Target, a TfoX/Sxy family protein from Rhodobacterales: MSLSDGDIAFAVDLFADLGALTTRKMFGGMCLYHDGTVFALQSSDGRLYLKTKDPIGLFDSQTDQFHNMPYYAVPEDLLDDPDAACAAARTALMALA

Starting antibody Fv template (chains H: and L:, each numbered sequentially; target residues have no prefix): VH: QVQLQQSRAELARPGASVKMSCKASGYTDTYYEMQWVKQRPGQALEWIGYIFPELDSTKNNQKFKDKATLTADKSSSTAYMQLSSLTSDDSAVYYCARLYDIRFYWGQGTTLTVSS VL: DIVLTQSPAILSVTPGDSVSLSCRASQSVEKMLHWYQQRSHESPRLLITYATKLQSGIPSRFSGNGSGTDFTLNINSVETEDFGMYFCQQLYDDPITFGGGTKLEIK

Here is the predicted structure of the unmutated complex.
């Protein structure tokens, strides 16, 4: 595992507008929580995934799955667009509620 | 949802080893950290460590690194903990727990009695 | 290691009383703190996650508050089935640690 401080800062900054963010190292990487609910995972190589059972509905594509877990890679075009990334995260959080 | 079934109570002599098991059933996703926790009578719970079978990774509390060995068999959804060089201090209830969504889902516990 | 100190160690009350149980962490655990009930010879029963979130199936007389280092479990109008051990757990940092517990007993 070699998740850097820069990788973590990127992930936190990307989702900052959600508010109430916390992190915890899990699954060999790091998980992000909004108000105690896990919604995202950053793998040890820095790649970001959102928790969803419906990646096609969330991202309009079947992105890479993190192993056999319900986490699917955030499309690259969202990684440069915090508003779109947060919108996707809010959608995922609503489905988890 | 997920049910955790731990192996039967064990009676052992000092110096022996025991291996106990924790089988997961129900929701069959393999993407969990299986945690192990010790509780001596009247004492606080102590975290032993975890195994994450999907990535074949483990982490032990430093207090237990020479005492407990954690393994798993993904095909049977079973985690194992081996305790070595037993002493009376190892007499306790041992729990497995699935860590998922920042919470523990506990097994029923396995009682180990080490008696001379 | 993050030490969780619970007080009081023993709390003797009459059914119907309302009580508060304290858990203090040696450093900030943010809201990564859970509360459990444990009856003799049983697995821990999860009551509260993330300092404040009541778990499904747990009576509404239980509530939690706090963040950082000071946390409280409240039981409004204790019922006879509430007597037993209560402890806190932090999941902020490894090693995961647990409080020493508060025994809630009938006066």
């Amino acid at each position: 595992m070699s998740l850097s401080d820069g990788d973590i800062a990127f992930a936190v900054d990307l989702f900052a507008d959600l508010g109430a963010l916390t992190t915890r190292k899990m699954f060999g990487g790091m998980c992000l929580y909004h108000d105690g609910t896990v919604f995202a995972l950053q793998s040890s190589d820095g790649r970001l995934y959102l928790k969803t059972k419906d990646p096609i509905g969330l991202f309009d594509s079947q992105t890479d799955q993190f192993h056999n877990m319900p986490y699917y890679a955030v499309p690259e075009d969202l990684l440069d667009d915090p508003d779109a990334a947060c919108a996707a995260a809010r959608t995922a959080l609503m489905a988890l509620a | 949802q997920v049910q955790l079934q731990q192996s039967r109570a064990e009676l052992a002599r000092p110096g022996a080893s025991v291996k106990m098991s924790c089988k997961a059933s129900g929701y069959t996703d393999t993407y969990y950290e299986m945690q192990w926790v010790k509780q001596r009578p009247g004492q606080a719970l102590e975290w032993i460590g975890y195994i994450f079978p999907e990535l074949d990774s483990t982490k032990n509390n430093q207090k237990f690194k020479d005492k407990a060995t954690l393994t798993a068999d993904k095909s049977s959804s079973t985690a194992y903990m081996q305790l070595s060089s037993l002493t009376s201090d190892d007499s306790a209830v041992y729990y497995c727990a699935r860590l998922y969504d920042i919470r523990f889902y506990w097994g029923q516990g396995t009682t180990l009695t080490v008696s001379s | 290691d993050i030490v969780l100190t619970q007080s009081p160690a023993i709390l003797s009350v009459t059914p119907g009383d309302s009580v508060s149980l304290s858990c203090r962490a040696s450093q900030s655990v943010e809201k990564m703190l859970h509360w459990y009930q444990q009856r003799s010879h049983e697995s821990p029963r999860l009551l509260i996650t993330y300092a404040t979130k009541l778990q499904s199936g747990i009576p509404s007389r239980f509530s939690g508050n706090g963040s950082g280092t000071d946390f409280t479990l409240n039981i409004n109008s204790v019922e006879t089935e509430d007597f037993g051990m209560y402890f806190c757990q932090q999941l902020y940092d490894d090693p995961i640690t647990f409080g020493g517990g508060t025994k809630l007993e009938i006066k």

All structures and outcomes here are computed predictions, untested by experiment.

## Variant 1

Is mutating H:Phe52 to Gly likely to strengthen binding?

Prediction: No, it probably weakens it greatly. In the template, this CDR-H2 ring rests against target Phe27. Glycine removes the side chain and loosens the backbone, and no reliable bound arrangement emerges.

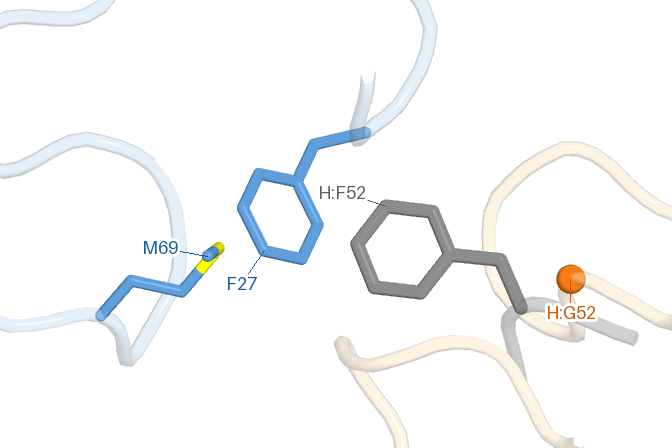
H:Phe52 (gray) to Gly (orange), overlaid on the template's pose, with target Phe27 and Met69 (blue). Throughout, dashed lines are the polar contacts of just the one model drawn; the text counts only contacts that most of the models share.

## Variant 2

If the H:Phe52 to Asn variant were built, would it outbind the template?

Prediction: Probably not; it would fall far short. Again the antibody cannot be placed with confidence. A small polar amide seems no substitute for an aromatic face against Phe27.

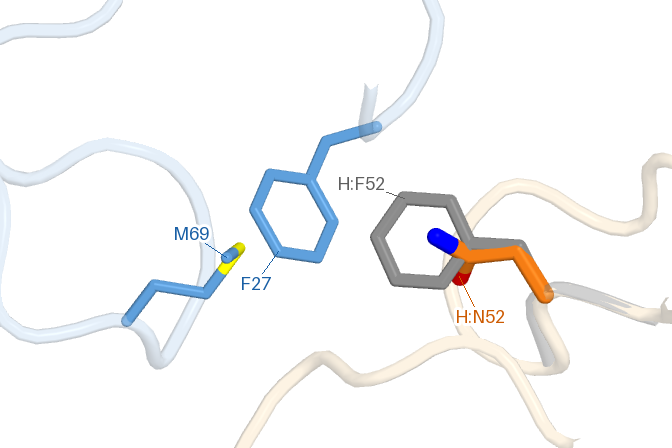
H:Phe52 to Asn, overlaid on the template's pose, with target Phe27 and Met69.

## Variant 3

Tighter or looser binding after L:Tyr92 to Leu?

Prediction: Tighter, as modelled, and this becomes the template. The CDR-L3 tyrosine has no lasting target contact, whereas leucine grazes Thr23 and Arg24. The smaller residue may fit better beside this strand, though such light contacts explain little.

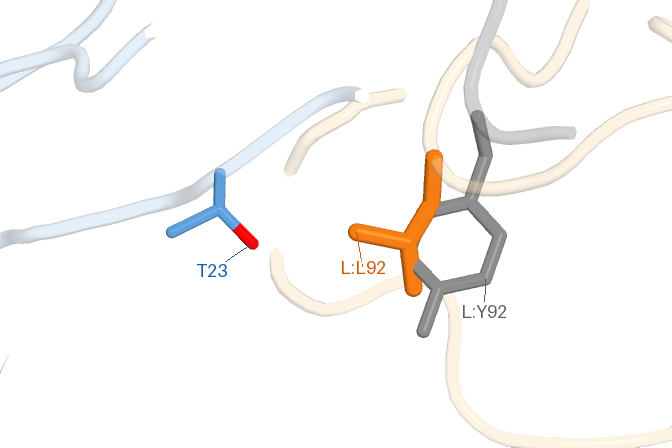
L:Tyr92 to Leu, with target Thr23.

## Variant 4

Does L:Leu91 to Val make a better or a worse binder?

Prediction: Neither; expected binding stays comparable, and the template keeps leucine. Both residues hydrogen-bond to Arg24 through the CDR-L3 backbone, which may explain why the shorter side chain is tolerated.

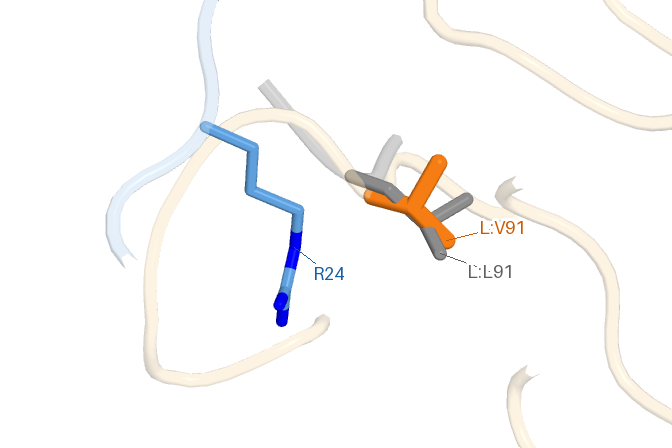
L:Leu91 to Val, with target Arg24.

## Variant 5

Would the H:Ser57 to Ile variant bind less well than the template?

Prediction: No, it is expected to bind far better, and it becomes the template. Serine makes no steady contact from CDR-H2, while isoleucine brushes Phe27 and Gly28. The H:Asp101 backbone gains a hydrogen bond to Tyr33, although H:Glu33 loses its salt bridge to Arg24 and some light-chain packing disappears. The benefit may reflect this wider adjustment as well as nonpolar contact with the loop.

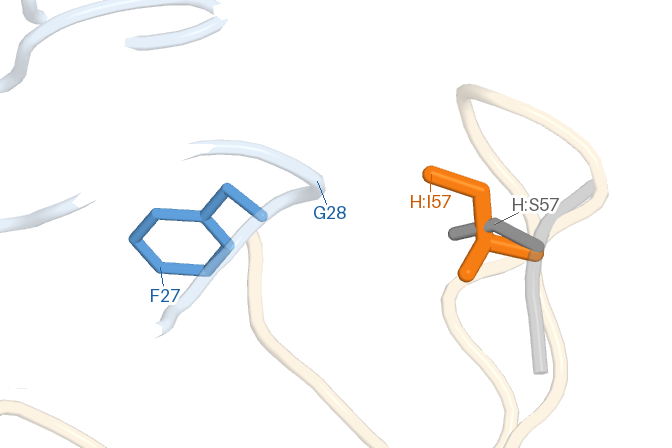
H:Ser57 to Ile, with target Phe27 and Gly28.

## Variant 6

Is L:Tyr50 to His likely to improve binding?

Prediction: No, it probably weakens it sharply. The CDR-L2 tyrosine lies against Asp35 and Gly36, but histidine only skims Gly36, perhaps being too small to cover this loop. H:Asp101 also loses its Tyr33 hydrogen bond and Val38 packing.

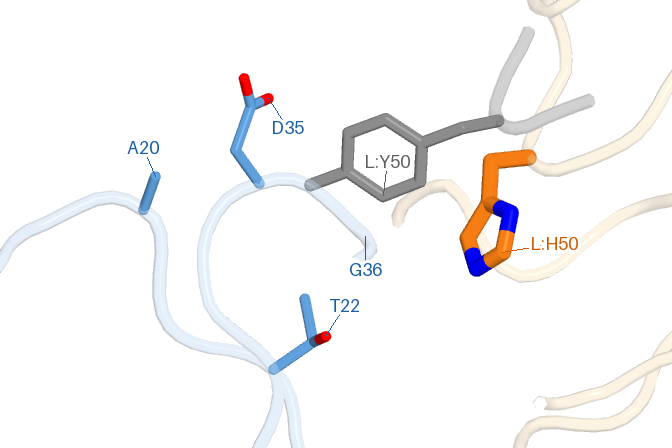
L:Tyr50 to His, with target Ala20, Thr22, Asp35 and Gly36.

## Variant 7

Assuming H:Glu33 were mutated to Leu, would the variant beat the template?

Prediction: Probably not; it would trail badly. This CDR-H1 glutamate packs against Met26 and Phe27 and hydrogen-bonds to the Phe27 backbone. Leucine's side chain cannot accept that bond, a plausible reason why no dependable complex is found.

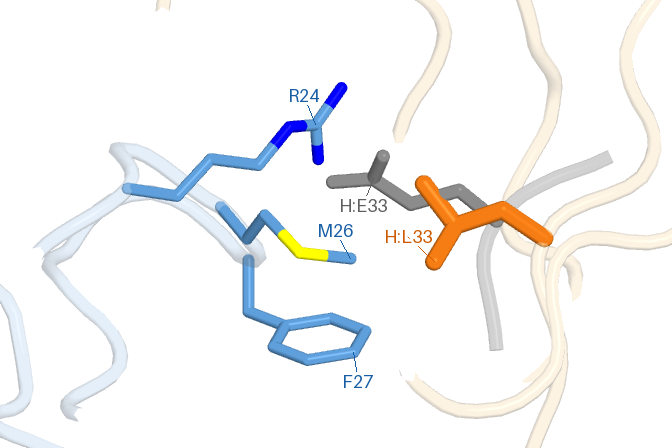
H:Glu33 to Leu, with target Arg24, Met26 and Phe27.

## Variant 8

Stronger or weaker binding after H:Asp101 to Arg?

Prediction: Much weaker, as computed. This CDR-H3 aspartate nestles against Val38, hydrogen-bonds to that residue's backbone, and bonds to Tyr33 through its own. Arginine leaves the binding pose uncertain, possibly because a long, positive side chain cannot fit the same way.

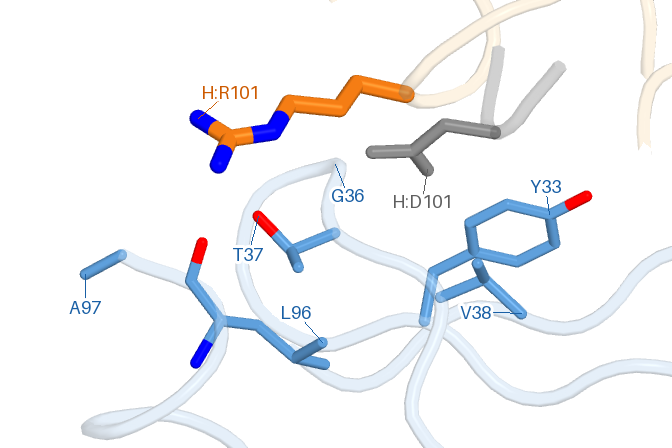
H:Asp101 to Arg, with target residues including Tyr33, Gly36, Thr37 and Val38.

## Variant 9

Is the binder better or worse with L:Leu92 mutated to Trp?

Prediction: Likely a far worse binder. Leucine lightly touches Thr22, Thr23 and Arg24; tryptophan presses on Thr22. L:Tyr50 gains a hydrogen bond to Thr22, but L:Glu30 loses one, and H:Asp101 loses its bond to Tyr33. Since tyrosine also trails leucine, bulky aromatics seem ill suited here.

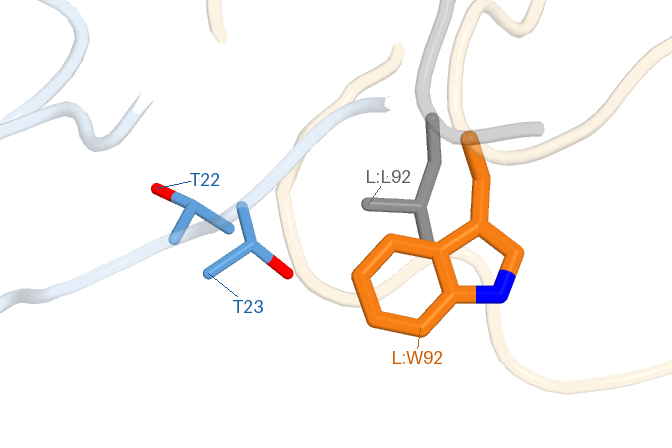
L:Leu92 to Trp, with target Thr22 and Thr23.

## Variant 10

Would H:Tyr31 to Arg leave binding weaker than the template's?

Prediction: Yes, far weaker in the model. The CDR-H1 tyrosine lies along Asn68, Met69 and Pro70, a loop that appears to suit a flat ring. Arginine finds no stable partner, the pose shifts, and the bond from H:Asp101 to Tyr33 disappears.

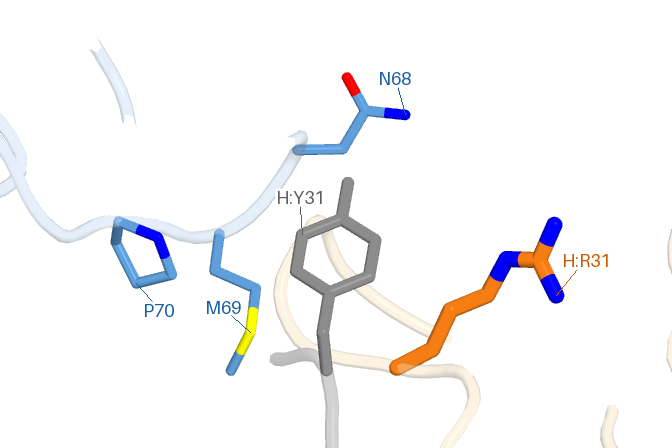
H:Tyr31 to Arg, with target Asn68, Met69 and Pro70.

## Variant 11

Is L:Tyr50 to Arg likely to tighten binding?

Prediction: No, it probably loosens it greatly. Arginine adds a salt bridge to Asp35 and a hydrogen bond to Thr22, but gives up tyrosine's packing on Gly36. H:Glu54, H:Asp101 and L:Glu30 also lose contacts. Matching charges apparently cannot make up for the ring's fit.

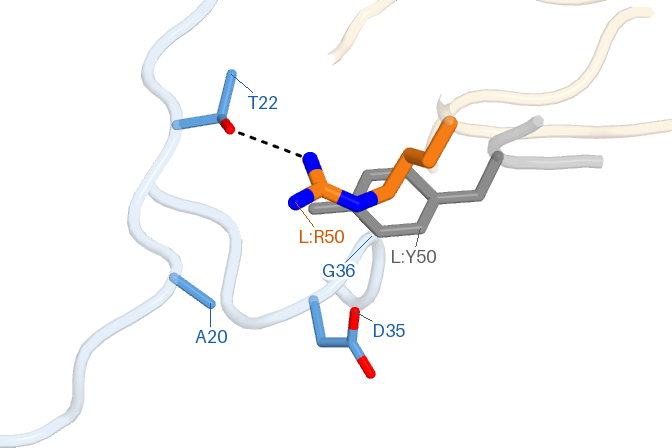
L:Tyr50 to Arg, with target Ala20, Thr22, Asp35 and Gly36.

## Variant 12

If built, would the H:Asp101 to Ala variant surpass the template?

Prediction: Probably not; it would fall far behind. Alanine keeps the backbone hydrogen bond to Tyr33 but neither bonds to nor packs against Val38. This suggests that the aspartate side chain itself matters.

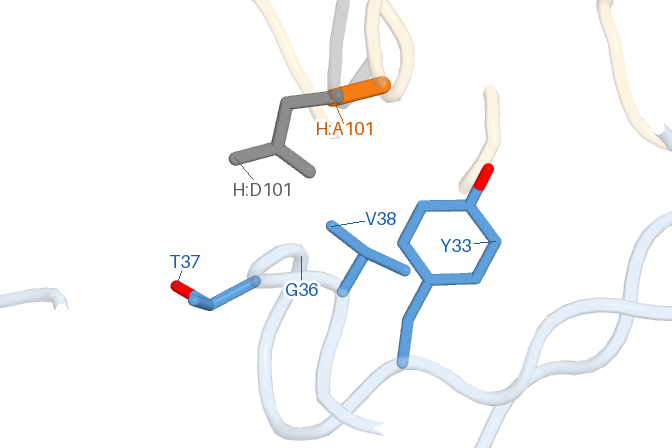
H:Asp101 to Ala, with target Tyr33, Gly36, Thr37 and Val38.

## Variant 13

Tighter or looser binding after H:Asp29 to Gln?

Prediction: Much looser, as modelled. Neither residue holds a target contact from this CDR-H1 position, so direct interactions do not explain the result. H:Asp101 loses its hold on Tyr33 and Val38, hinting at an indirect effect on loop shape.

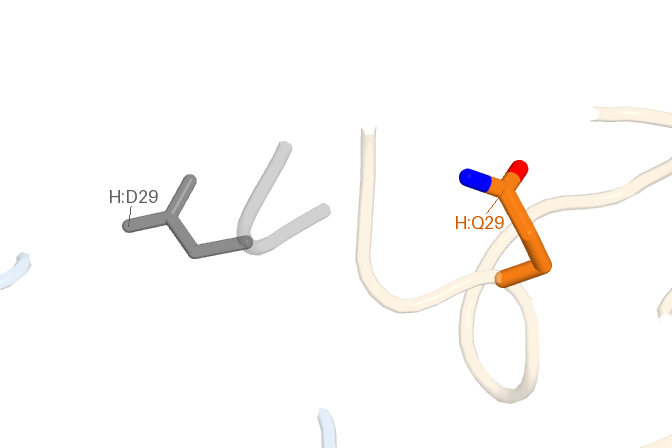
H:Asp29 to Gln, with the template overlaid on the new pose and no target residue near enough to draw.

## Variant 14

Does H:Ile102 to Leu yield a better or a worse binder?

Prediction: Probably a much worse one. In CDR-H3, isoleucine sits against Tyr33 and Gly36, while leucine meets Tyr33 and Arg24. The light chain gains packing, but H:Asp101 loses its Tyr33 bond and Val38 packing. Moving a single branch may be enough to unsettle that neighbor.

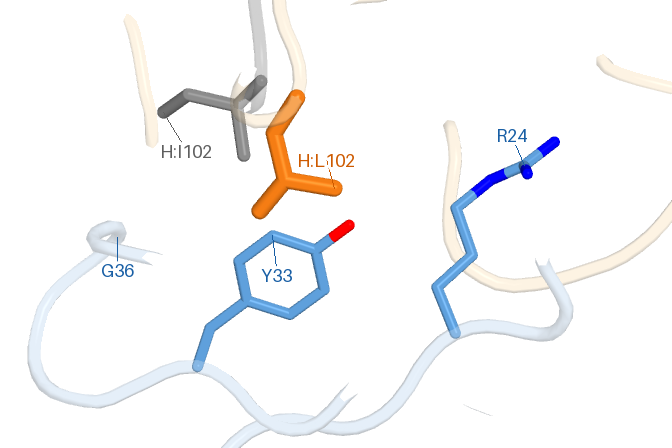
H:Ile102 to Leu, with target Arg24, Tyr33 and Gly36.

## Variant 15

Would the H:Ile57 to Gln variant bind less well than the template?

Prediction: Yes, it is expected to bind less well. Glutamine trades light contact with Phe27 and Gly28 for a hydrogen bond to the Gly28 backbone, and H:Glu54 gains bonds to Asn68. Losing the bond from H:Asp101 to Tyr33 may outweigh these additions.

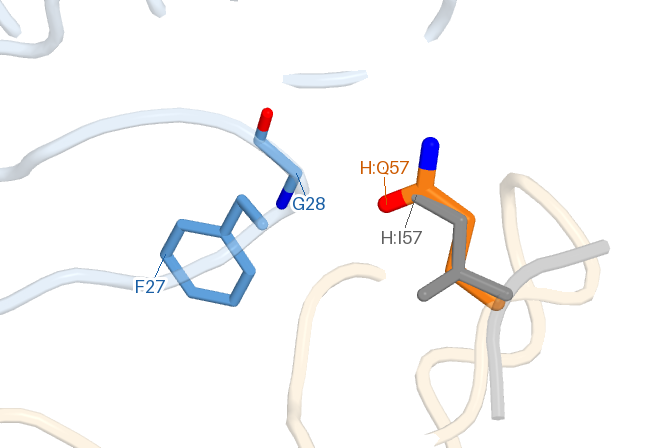
H:Ile57 to Gln, with target Phe27 and Gly28.

## Variant 16

Is H:Tyr100 to Asp likely to strengthen binding?

Prediction: Yes, likely, and this becomes the template. The CDR-H3 tyrosine only grazes Lys51; aspartate lightly touches Met26, Phe27 and Val38 as well. H:Glu54 gains a hydrogen bond to the Asn68 backbone, and L:Met32 settles against Tyr33. A negative charge near Lys51 may help, though no salt bridge appears.

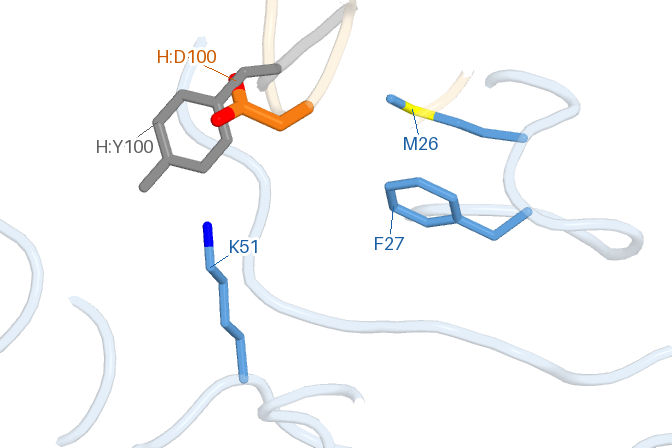
H:Tyr100 to Asp, with target Met26, Phe27 and Lys51.

## Variant 17

Assuming the H:Ile57 to Glu variant were made, would it outbind the template?

Prediction: Probably not; they would be about even, so isoleucine stays. A hydrogen bond to the Gly28 backbone replaces a faint contact with that residue. Glutamine forms this bond too yet fares worse in the earlier template, so the bond alone does not explain the outcome.

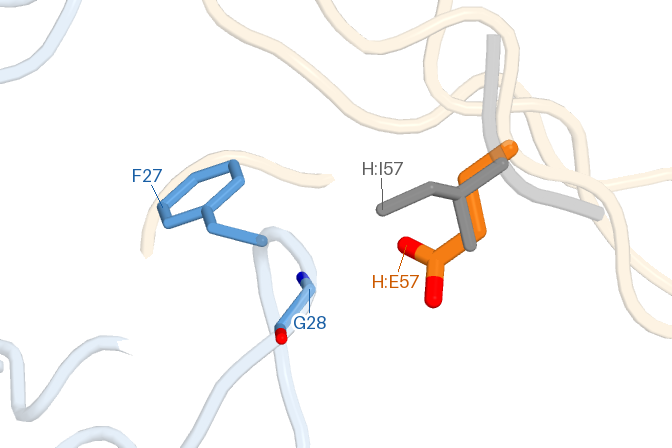
H:Ile57 to Glu, with target Phe27 and Gly28.

## Variant 18

Firmer or weaker binding after H:Tyr32 to Ile?

Prediction: Far weaker, as computed. Tyrosine just reaches Phe27, and isoleucine has no persistent contact. Although CDR-H2 gains packing, H:Tyr31 loses Pro70, and H:Glu33 loses its Met26 packing and its bond to the Phe27 backbone. The ring may hold these CDR-H1 neighbors in position.

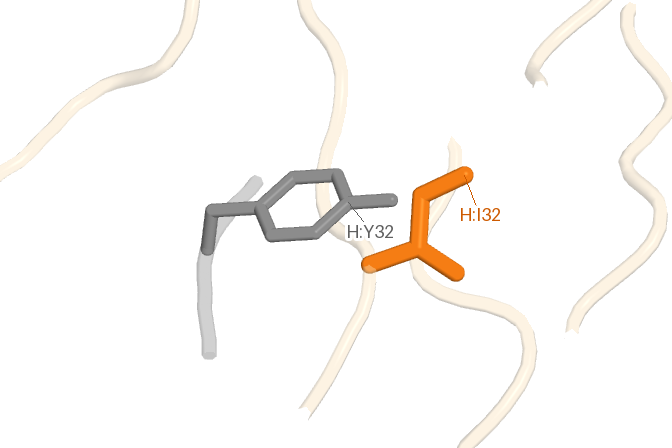
H:Tyr32 to Ile, with the template overlaid on the new pose and no target residue near enough to draw.

## What the predictions favor

The best design carries L:Tyr92 to Leu, H:Ser57 to Ile and H:Tyr100 to Asp. Its interface is modelled with confidence, and it is predicted to bind far better than the start.

Final sequence: VH: QVQLQQSRAELARPGASVKMSCKASGYTDTYYEMQWVKQRPGQALEWIGYIFPELDITKNNQKFKDKATLTADKSSSTAYMQLSSLTSDDSAVYYCARLDDIRFYWGQGTTLTVSS VL: DIVLTQSPAILSVTPGDSVSLSCRASQSVEKMLHWYQQRSHESPRLLITYATKLQSGIPSRFSGNGSGTDFTLNINSVETEDFGMYFCQQLLDDPITFGGGTKLEIK

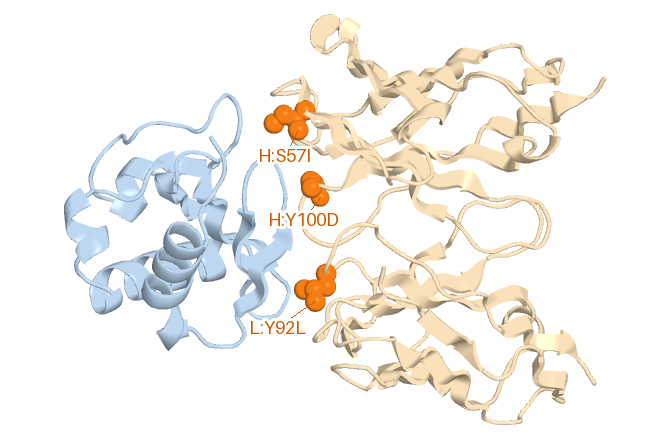
The final complex, with the target pale blue, the binder pale orange and the mutated side chains as orange spheres.

The predictions favor aromatic rings against the target's loops: H:Tyr31 and H:Phe52 around Phe27 and Met69, and L:Tyr50 over Asp35 and Gly36. They also favor acidic side chains that hydrogen-bond to target backbone, H:Glu33 at Phe27 and H:Asp101 at Val38, with beta-branched H:Ile102 against Tyr33 and Gly36. Arg24 is held by a salt bridge from L:Asp94, which is never varied, and by the backbone of L:Leu91, where valine also serves.

At the lightly touching positions, the preferences are leucine over aromatics at L:92, aspartate over tyrosine at H:100, and isoleucine or glutamate at H:57. The predictions argue against shrinking the contact rings, putting arginine at H:31, H:101 or L:50, and treating H:Asp29 or H:Tyr32 as dispensable because they make little or no contact. A new hydrogen bond or salt bridge is no assurance of better predicted binding when existing contacts are lost in exchange.